The starting design was an antibody Fv that sat, mainly through its heavy chain, against helices and loops of a ribbon-helix-helix domain-containing protein from an Alphaproteobacteria bacterium. All structures and binding effects were computed, not measured. Numbering is sequential along each chain.

Target: MSKLRNRVISIYERKTSMRLATEEWTAFDDICKREQLKRKKLLELIEDHKAPNFGLTCYVRLFTIAYMHKLAKTAGLCKCANNDNKDVYRTFHEIS

Starting design: VH: EVQLQQSGAELVRPGASVKLSCKASGYLLSIPRIHWVKQTPVHGLEWIGAIDLLVNITVYNQKFKGKATLTADISSTTAYMELRSLTSEDSAVYFCISMTQLSGGEYWGQGTTLTVSS VL: DIVMTQSPSSLAVSAGEKVTLSCKSSQSLLDSEYKKYFLAWYQQKPGLSPTLLIYWASTRASGVPDRFTGSGSGTDFTLTITSVQAEDLAVYYCKQYLNLITFGGGTKLEIK

Co-folded model of the target and the binder:
Amino acid sequence: MSKLRNRVISIYERKTSMRLATEEWTAFDDICKREQLKRKKLLELIEDHKAPNFGLTCYVRLFTIAYMHKLAKTAGLCKCANNDNKDVYRTFHEIS
Amino acid sequence: EVQLQQSGAELVRPGASVKLSCKASGYLLSIPRIHWVKQTPVHGLEWIGAIDLLVNITVYNQKFKGKATLTADISSTTAYMELRSLTSEDSAVYFCISMTQLSGGEYWGQGTTLTVSS
Amino acid sequence: DIVMTQSPSSLAVSAGEKVTLSCKSSQSLLDSEYKKYFLAWYQQKPGLSPTLLIYWASTRASGVPDRFTGSGSGTDFTLTITSVQAEDLAVYYCKQYLNLITFGGGTKLEIK
């Protein structure tokens, strides 16, 4: 079972804490690496643009999923004629 | 640098619908959310709503619910606003905007003039 | 919802004069997390898109001349232009962004 990991982060002039599953942190950090951004900077961009009444942790989860989904759709062009679902089964195994 | 390019002027008849576009270019993570604003001489600037390009979440000013529909195409980084059941009251300049709340970074589109006349 | 009221609706002054524009909100614009007033000022010159002058009530946006000063707190906010120049001919709007977005009605500044 993946465990929730709490991290304390500085965003502009305040500190906040976020609890995400290990897989969620890994995916977010992969986005940071791909975009050549530090975690703090990506979180500041997100906070700066998100709706004010939307929680930061919830938005970070949605952002991470949306980003990875867009990335997978681009990479999936190579699989457009393939009905093989092995990637789905591997994903279920990895998150379990 | 972020740029917002809006579609050209529209002349339409009452009762029709129109779909205005706002194409974003530049670093996409700096433009996750597009706002729409109406400008008339009588009312000045009025906020219509906003849409997140990546997450596809919308928020509307209650005044414009039923009039405006915000959508986005993530693959082309384009936001759309559809206005329906047009009347002369909808004649205005419409802006799309990338607004921030914490850093003062803002980018305005050039505006689209909509004229509704018989 | 938060109502924004600007005054005066128009104003004419001579170049070099000091101008004070008022913006009032129906409720406090203080954000409790950042301890900032979520109030902005915009300048719109004739035929152009608005440009940001001030955010957080008193923070000058990049490239904005020092003669533009934002001040105020709670529900009462002021934009001051300490030595008006000809290029300051514009309509000035305030905006609250604490809860959704609301613009004030604008103040038209003319040069005599």
């Amino acid at each position: 079972m993946s465990k929730l990991r709490n991290r304390v982060i500085s965003i502009y002039e305040r500190k906040t804490s976020m609890r995400l599953a290990t897989e969620e942190w890994t995916a977010f950090d992969d986005i940071c690496k791909r975009e050549q951004l530090k975690r703090k900077k990506l979180l500041e961009l997100i906070e700066d643009h998100k709706a004010p009444n939307f929680g930061l942790t919830c938005y970070v989860r949605l952002f991470t999923i949306a980003y990875m989904h867009k990335l997978a759709k681009t990479a999936g062009l190579c699989k457009c004629a393939n009905n093989d679902n092995k990637d789905v089964y591997r994903t279920f195994h990895e998150i379990s | 640098e972020v740029q917002l390019q809006q579609s050209g002027a529209e002349l339409v008849r009452p009762g029709a619908s129109v779909k205005l576009s706002c194409k974003a270019s530049g670093y996409l993570l700096s433009i996750p959310r597009i706002h729409w604003v109406k400008q008339t001489p009588v009312h000045g600037l009025e906020w219509i709503g906003a849409i997140d390009l990546l997450v596809n979440i919308t928020v509307y000013n209650q005044k414009f619910k039923g009039k405006a529909t915000l959508t986005a195409d993530i693959s082309s980084t384009t936001a759309y606003m559809e206005l329906r059941s047009l009347t002369s009251e909808d004649s205005a300049v419409y802006f799309c905007i990338s607004m921030t709340q914490l850093s003062g970074g803002e980018y305005w589109g050039q505006g689209t003039t909509l004229t509704v006349s018989s | 919802d938060i109502v924004m009221t600007q005054s005066p609706s128009s104003l004419a002054v001579s170049a070099g004069e000091k101008v004070t524009l008022s913006c009032k909100s129906s409720q406090s614009l203080l954000d409790s997390e950042y301890k900032k007033y979520f109030l902005a000022w915009y300048q719109q010159k004739p035929g152009l898109s608005p440009t940001l002058l001030i955010y957080w009530a008193s923070t000058r946006a990049s490239g904005v001349p020092d003669r533009f000063t934002g001040s105020g707190s709670g529900t009462d906010f002021t934009l001051t232009i300490t030595s008006v120049q000809a290029e300051d001919l514009a309509v000035y709007y305030c905006k609250q962004y604490l809860n959704l977005i609301t613009f004030g009605g604008g103040t038209k500044l003319e040069i005599k």

Heavy-chain CDR-H1 lay along target E35, H49 and F63, CDR-H2 covered target F54, Y59, L62 and F63, and CDR-H3 hydrogen-bonded around target D48. Light-chain CDR-L1 met target R14 and E47. Each trial was built on, and compared with, the best design so far, called the reference.

In trial 1, heavy-chain L54I was predicted to bind more tightly and became the reference. Both side chains rested against target F63, so the contacts do not explain the gain. The β-branched isoleucine may simply have fitted this hydrophobic surface better.

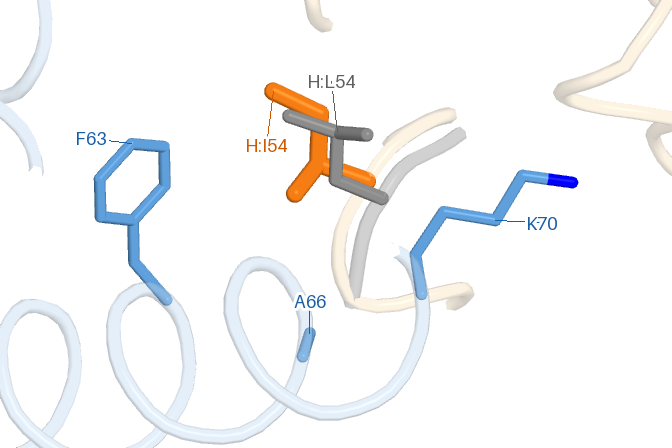
Heavy-chain L54I near target F63, A66 and K70, with the old side chain gray, the new one orange and target residues blue. Here and below, any dashes link polar atoms that lie close in one sampled model; a bond that most other predictions lack is treated as absent in the text.

Trial 2, heavy-chain Q101R, was expected to be a much stronger binder and was carried forward. Arginine kept glutamine's hydrogen bonds to target E47 and D48, added a salt bridge to E47 and reached P52. Pairing with the acidic E47 probably outweighed the repulsion from nearby target K50.

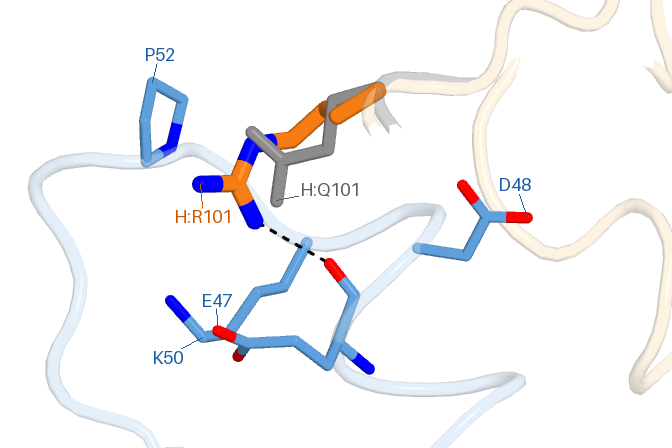
Heavy-chain Q101R with target E47, D48, K50 and P52.

Heavy-chain S30G underperformed in silico in trial 3. The backbone hydrogen bond from this position to target H49 disappeared, the pose shifted, and heavy-chain Y27 and L29 left target E35. Glycine's flexibility may have loosened CDR-H1.

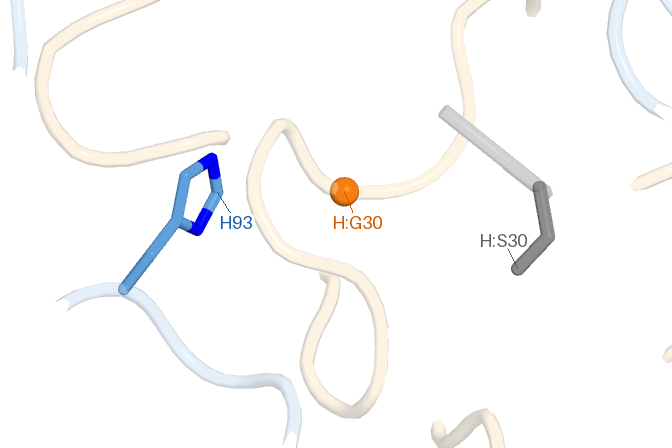
Heavy-chain S30G with target H93, the old binder laid onto the new pose.

For heavy-chain I57F, in trial 4, the predicted effect was negative. The ring retained isoleucine's contact with target F54 and also touched A51. No lost contact explains the result, although the site may suit a smaller side chain.

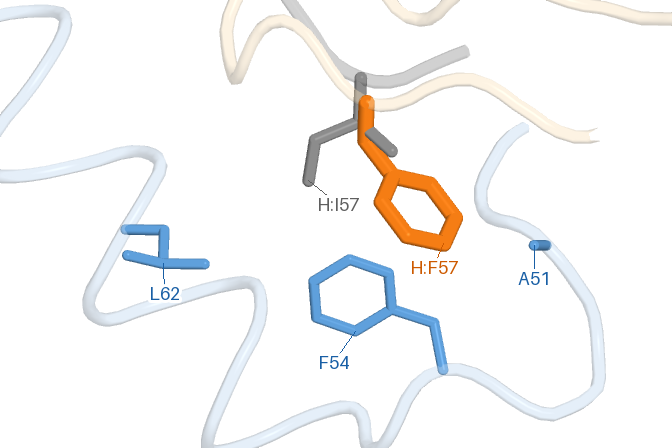
Heavy-chain I57F with target A51, F54 and L62.

Trial 5 tested heavy-chain S30K, which left predicted binding essentially unchanged and was not retained. Lysine made the same backbone hydrogen bond to target H49 as serine, suggesting that loop conformation mattered more here than the serine hydroxyl.

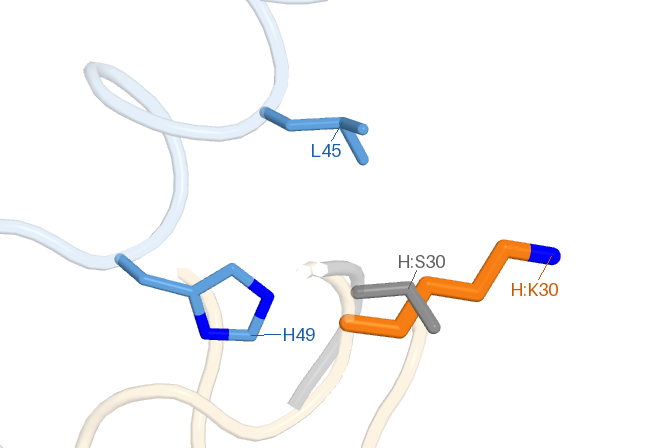
Heavy-chain S30K with target L45 and H49.

Trial 6 combined heavy-chain P32L, R33S and R101Q with light-chain E33K, and the variant outperformed the reference in silico and replaced it. Heavy-chain L32 extended proline's contact with target H49 to I46. Heavy-chain S33 stayed against target A51 and added a hydrogen bond to the H49 backbone, while heavy-chain H35 gained contact with target P52. Restoring heavy-chain Q101 removed the salt bridge to target E47, but light-chain K33 supplied one where glutamate had faced a like charge, and also hydrogen-bonded through its backbone to target R14. The gain could not be assigned to any single mutation.

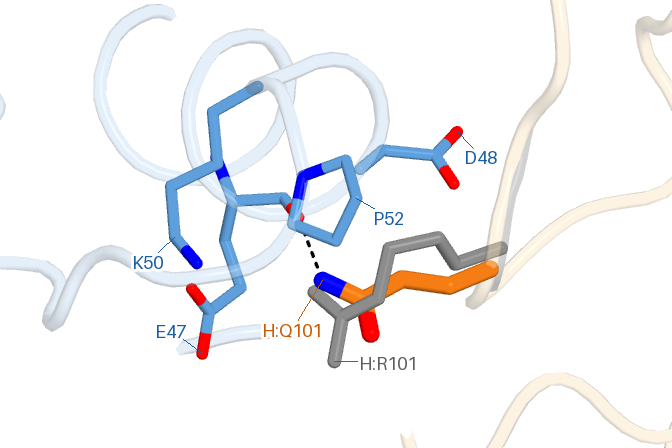
Heavy-chain R101Q with target E47, D48, K50 and P52.

In trial 7, heavy-chain I31L, D52E and T100N with light-chain Y34R were predicted to bind far more weakly. The complex could not be placed reliably, so the new contacts were unknown. In the reference, heavy-chain D52 hydrogen-bonded to target Y59, heavy-chain T100 lay against target D48 and H49, and light-chain Y34 bridged target R14 and E47. Disturbing any of these could have contributed.

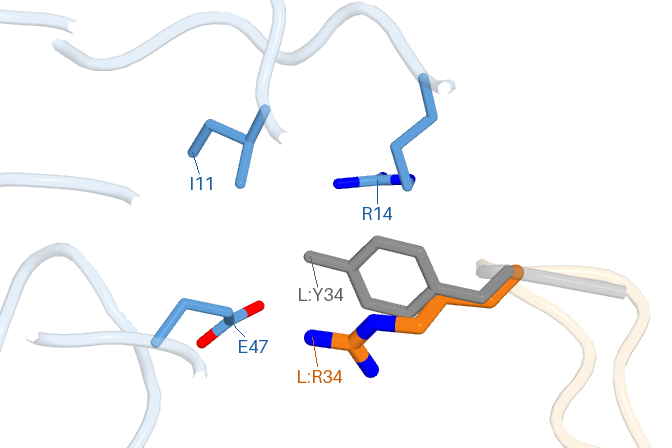
Light-chain Y34R with target I11, R14 and E47, the variant laid onto the earlier pose.

Heavy-chain D52Y alone, in trial 8, was expected to be a weaker binder. Tyrosine gave up aspartate's hydrogen bond to target Y59 and lay against K50, A51 and P52 instead. The pose moved, and heavy-chain Y27 and L29 lost their hold on target E35, suggesting that the ring was too large for the original arrangement.

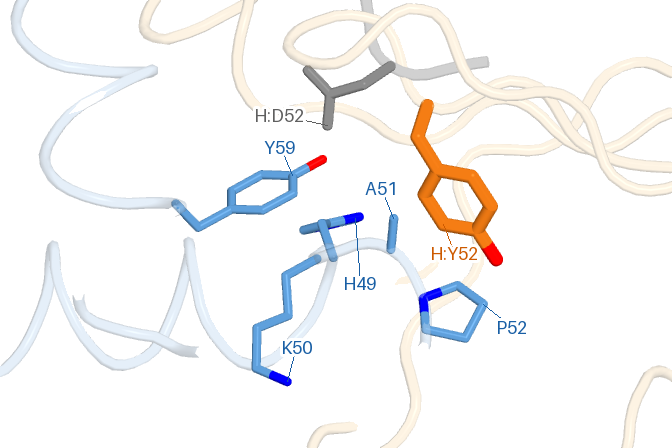
Heavy-chain D52Y with target H49, K50, A51, P52 and Y59.

Trial 9 reintroduced heavy-chain Q101R, and the predicted effect was negative. Arginine again formed a salt bridge to target E47 and approached K50, but this time did not rest against D48 or P52. With light-chain K33 already paired to target E47, another positive charge may have added little while still being repelled by K50. The value of this mutation thus depended on its background.

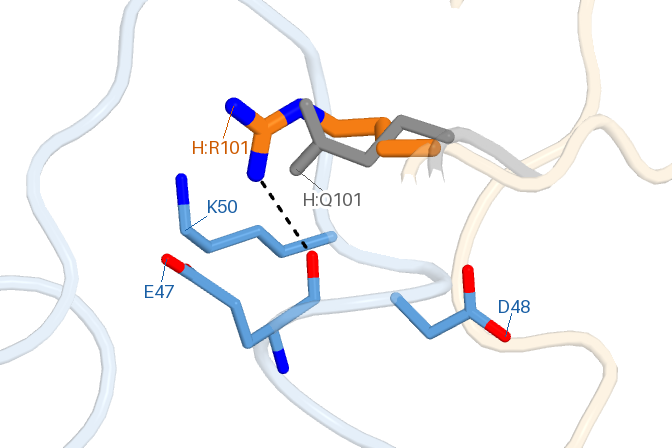
Heavy-chain Q101R with target E47, D48 and K50.

With heavy-chain I31V, trial 10 was indistinguishable from the reference in silico, and the mutation was not kept. Both residues only grazed target H49, so removing one carbon presumably cost little.

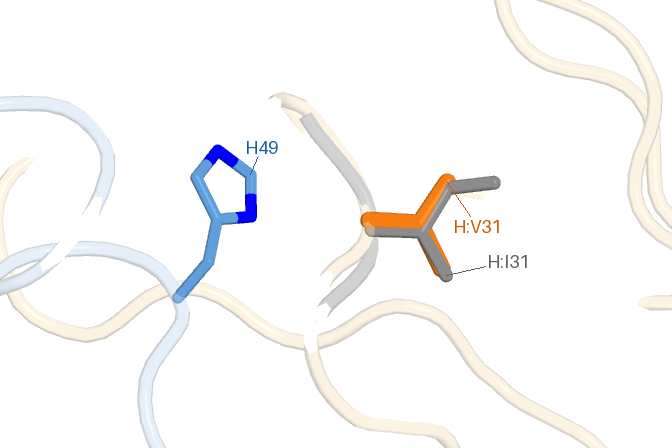
Heavy-chain I31V with target H49.

Heavy-chain Y27F, S33P, I54H and S103A, combined in trial 11, underperformed in silico by a wide margin. The mutations removed the hydroxyls that had hydrogen-bonded to target E35, H49 and D48. In a shifted pose, heavy-chain F27 moved to target Y67, K70 and L71, and heavy-chain H54 met target A66 instead of F63. The new contacts apparently did not compensate, though no single cause was isolated.

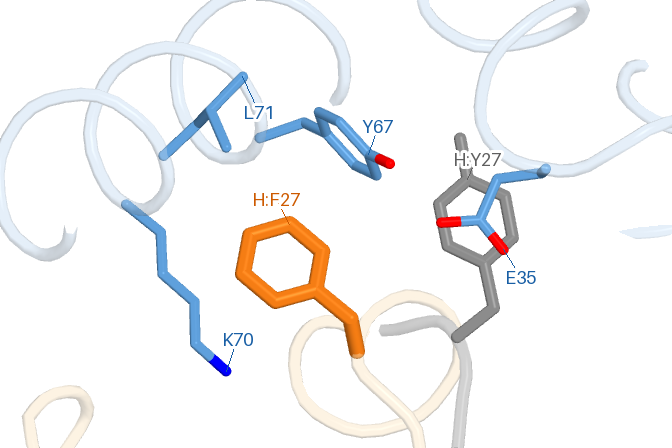
Heavy-chain Y27F with target E35, Y67, K70 and L71, the old binder laid onto the new pose.

The variant in trial 12, heavy-chain L29I, L32P, S33R and D52N, was predicted to bind much more weakly. Heavy-chain I29 exchanged target F63 for L42, while heavy-chain P32 lost target I46 and only brushed H49. Heavy-chain R33 lacked serine's hydrogen bond to target H49, whereas heavy-chain N52 preserved the one to target Y59. The losses pointed toward CDR-H1, without singling out a mutation.

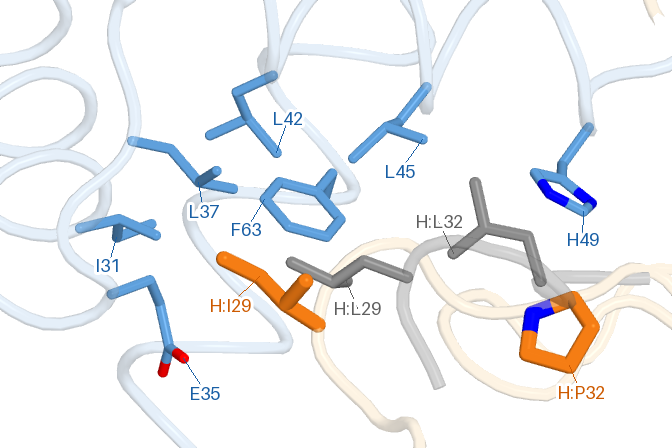
Heavy-chain L29I and L32P with target I31, E35, L37, L42, L45, H49 and F63.

For trial 13, heavy-chain L32F, I54L and I57F with light-chain Y34S, the predicted effect was strongly negative. The new heavy-chain residues all touched more of the target, with heavy-chain F32 reaching target Y59 and F63. However, light-chain S34 no longer reached target E47, and the hydrogen bonds from heavy-chain Y27 to target E35 and heavy-chain Q101 to target E47 were lost. Added bulk may have displaced these polar contacts, and isoleucine had already been favored at heavy-chain positions 54 and 57.

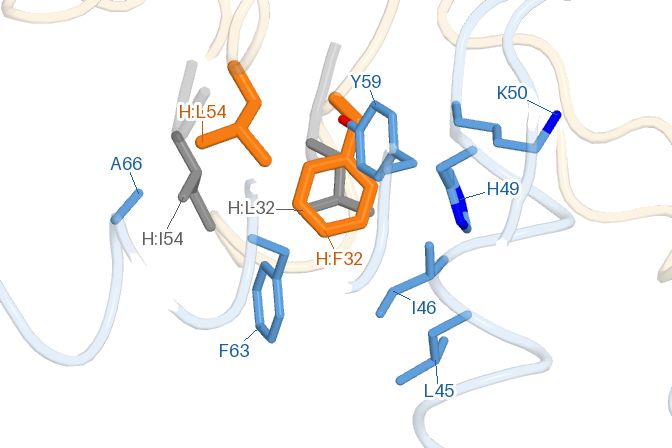
Heavy-chain L32F and I54L with target L45, I46, H49, K50, Y59, F63 and A66.

In trial 14, heavy-chain L32F, S33L, M99Y and L102Y gave what was expected to be a far weaker binder. Heavy-chain F32 spread onto target L45 and F63, but heavy-chain L33 lost the hydrogen bond to target H49, and heavy-chain H35 left target P52. The tyrosines merely reproduced their predecessors' contacts. Crowding around target H49 was a plausible but untested explanation.

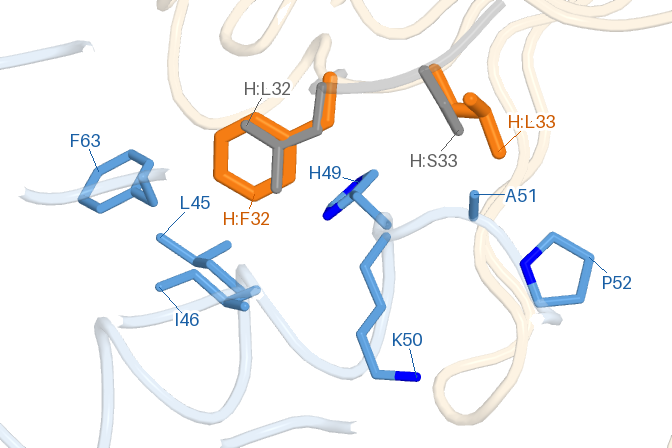
Heavy-chain L32F and S33L with target L45, I46, H49, K50, A51, P52 and F63.

Heavy-chain S30E, M99N, L102W and S103H markedly underperformed in silico in trial 15. Heavy-chain E30 kept the backbone bond to target H49, and heavy-chain N99 settled against the same residue. Heavy-chain H103 turned to target Y12, and heavy-chain residues 101–103 all lost their hydrogen bonds to target D48. Disruption of this network was the likeliest cause, whichever mutations produced it.

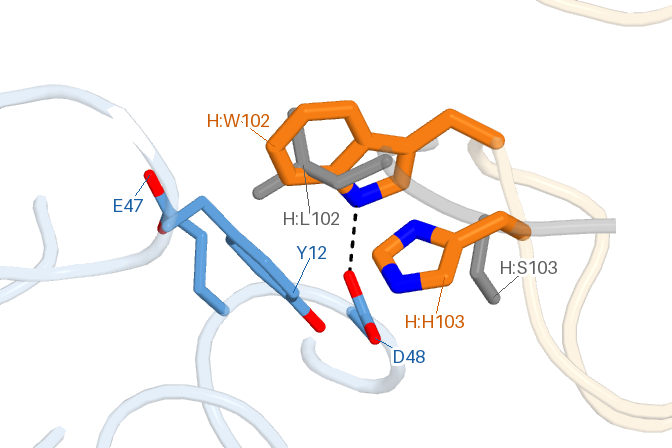
Heavy-chain L102W and S103H with target Y12, E47 and D48.

In trial 16, heavy-chain S103L was predicted to bind far more weakly. Leucine kept the backbone hydrogen bond to target D48 and touched Y12, but could not replace serine's side-chain bond to D48. Heavy-chain L102 also lost its packing against that residue. The target carboxylate appeared to need a small hydroxyl partner, consistent with the alanine and histidine variants.

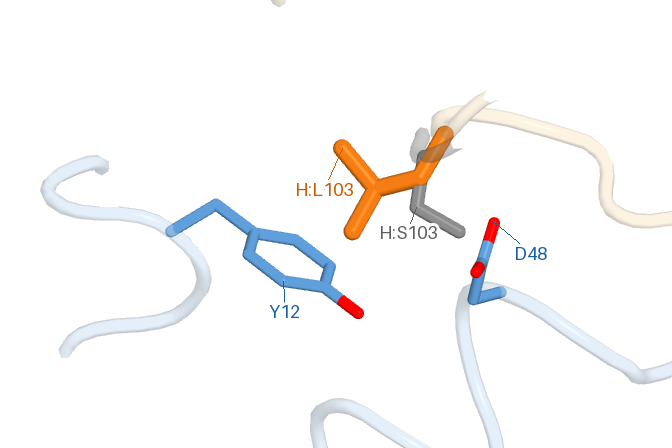
Heavy-chain S103L with target Y12 and D48.

The best design overall was that of trial 6, which differed from the start by heavy-chain P32L, R33S and L54I and light-chain E33K. It was predicted to bind much more tightly than the starting design, with a confidently modelled interface.

Final design: VH: EVQLQQSGAELVRPGASVKLSCKASGYLLSILSIHWVKQTPVHGLEWIGAIDLIVNITVYNQKFKGKATLTADISSTTAYMELRSLTSEDSAVYFCISMTQLSGGEYWGQGTTLTVSS VL: DIVMTQSPSSLAVSAGEKVTLSCKSSQSLLDSKYKKYFLAWYQQKPGLSPTLLIYWASTRASGVPDRFTGSGSGTDFTLTITSVQAEDLAVYYCKQYLNLITFGGGTKLEIK

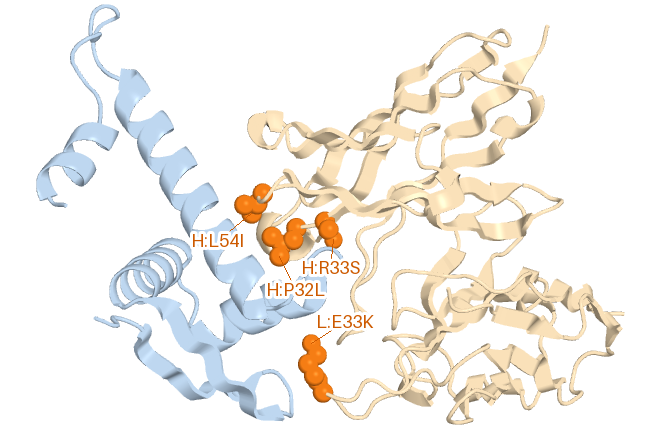
The final complex, with the target pale blue, the binder pale orange and side chains that differ from the start as orange spheres.

The predictions favor a binder that surrounds target D48 with hydrogen bonds from the backbone of heavy-chain residues 101–103 and the hydroxyl of S103. For target E47, they favor one positive partner, such as light-chain K33 beside Y34, with glutamine at heavy-chain 101 once that lysine is present. The hydrophobic face formed by target I46, F54, L62 and F63 appears to suit medium-sized aliphatic residues, namely heavy-chain L29, L32, I54, V55 and I57. Heavy-chain Y27, S33 and D52 supply hydrogen bonds to target E35, H49 and Y59, respectively, although Y27, L32, S33 and light-chain K33 and Y34 were never varied alone. Heavy-chain positions 30 and 31 tolerate some change. The predictions disfavor glycine at heavy-chain 30, tyrosine at 52, phenylalanine at 57, leucine at 103 and, more generally, bulk gained at the expense of established hydrogen bonds.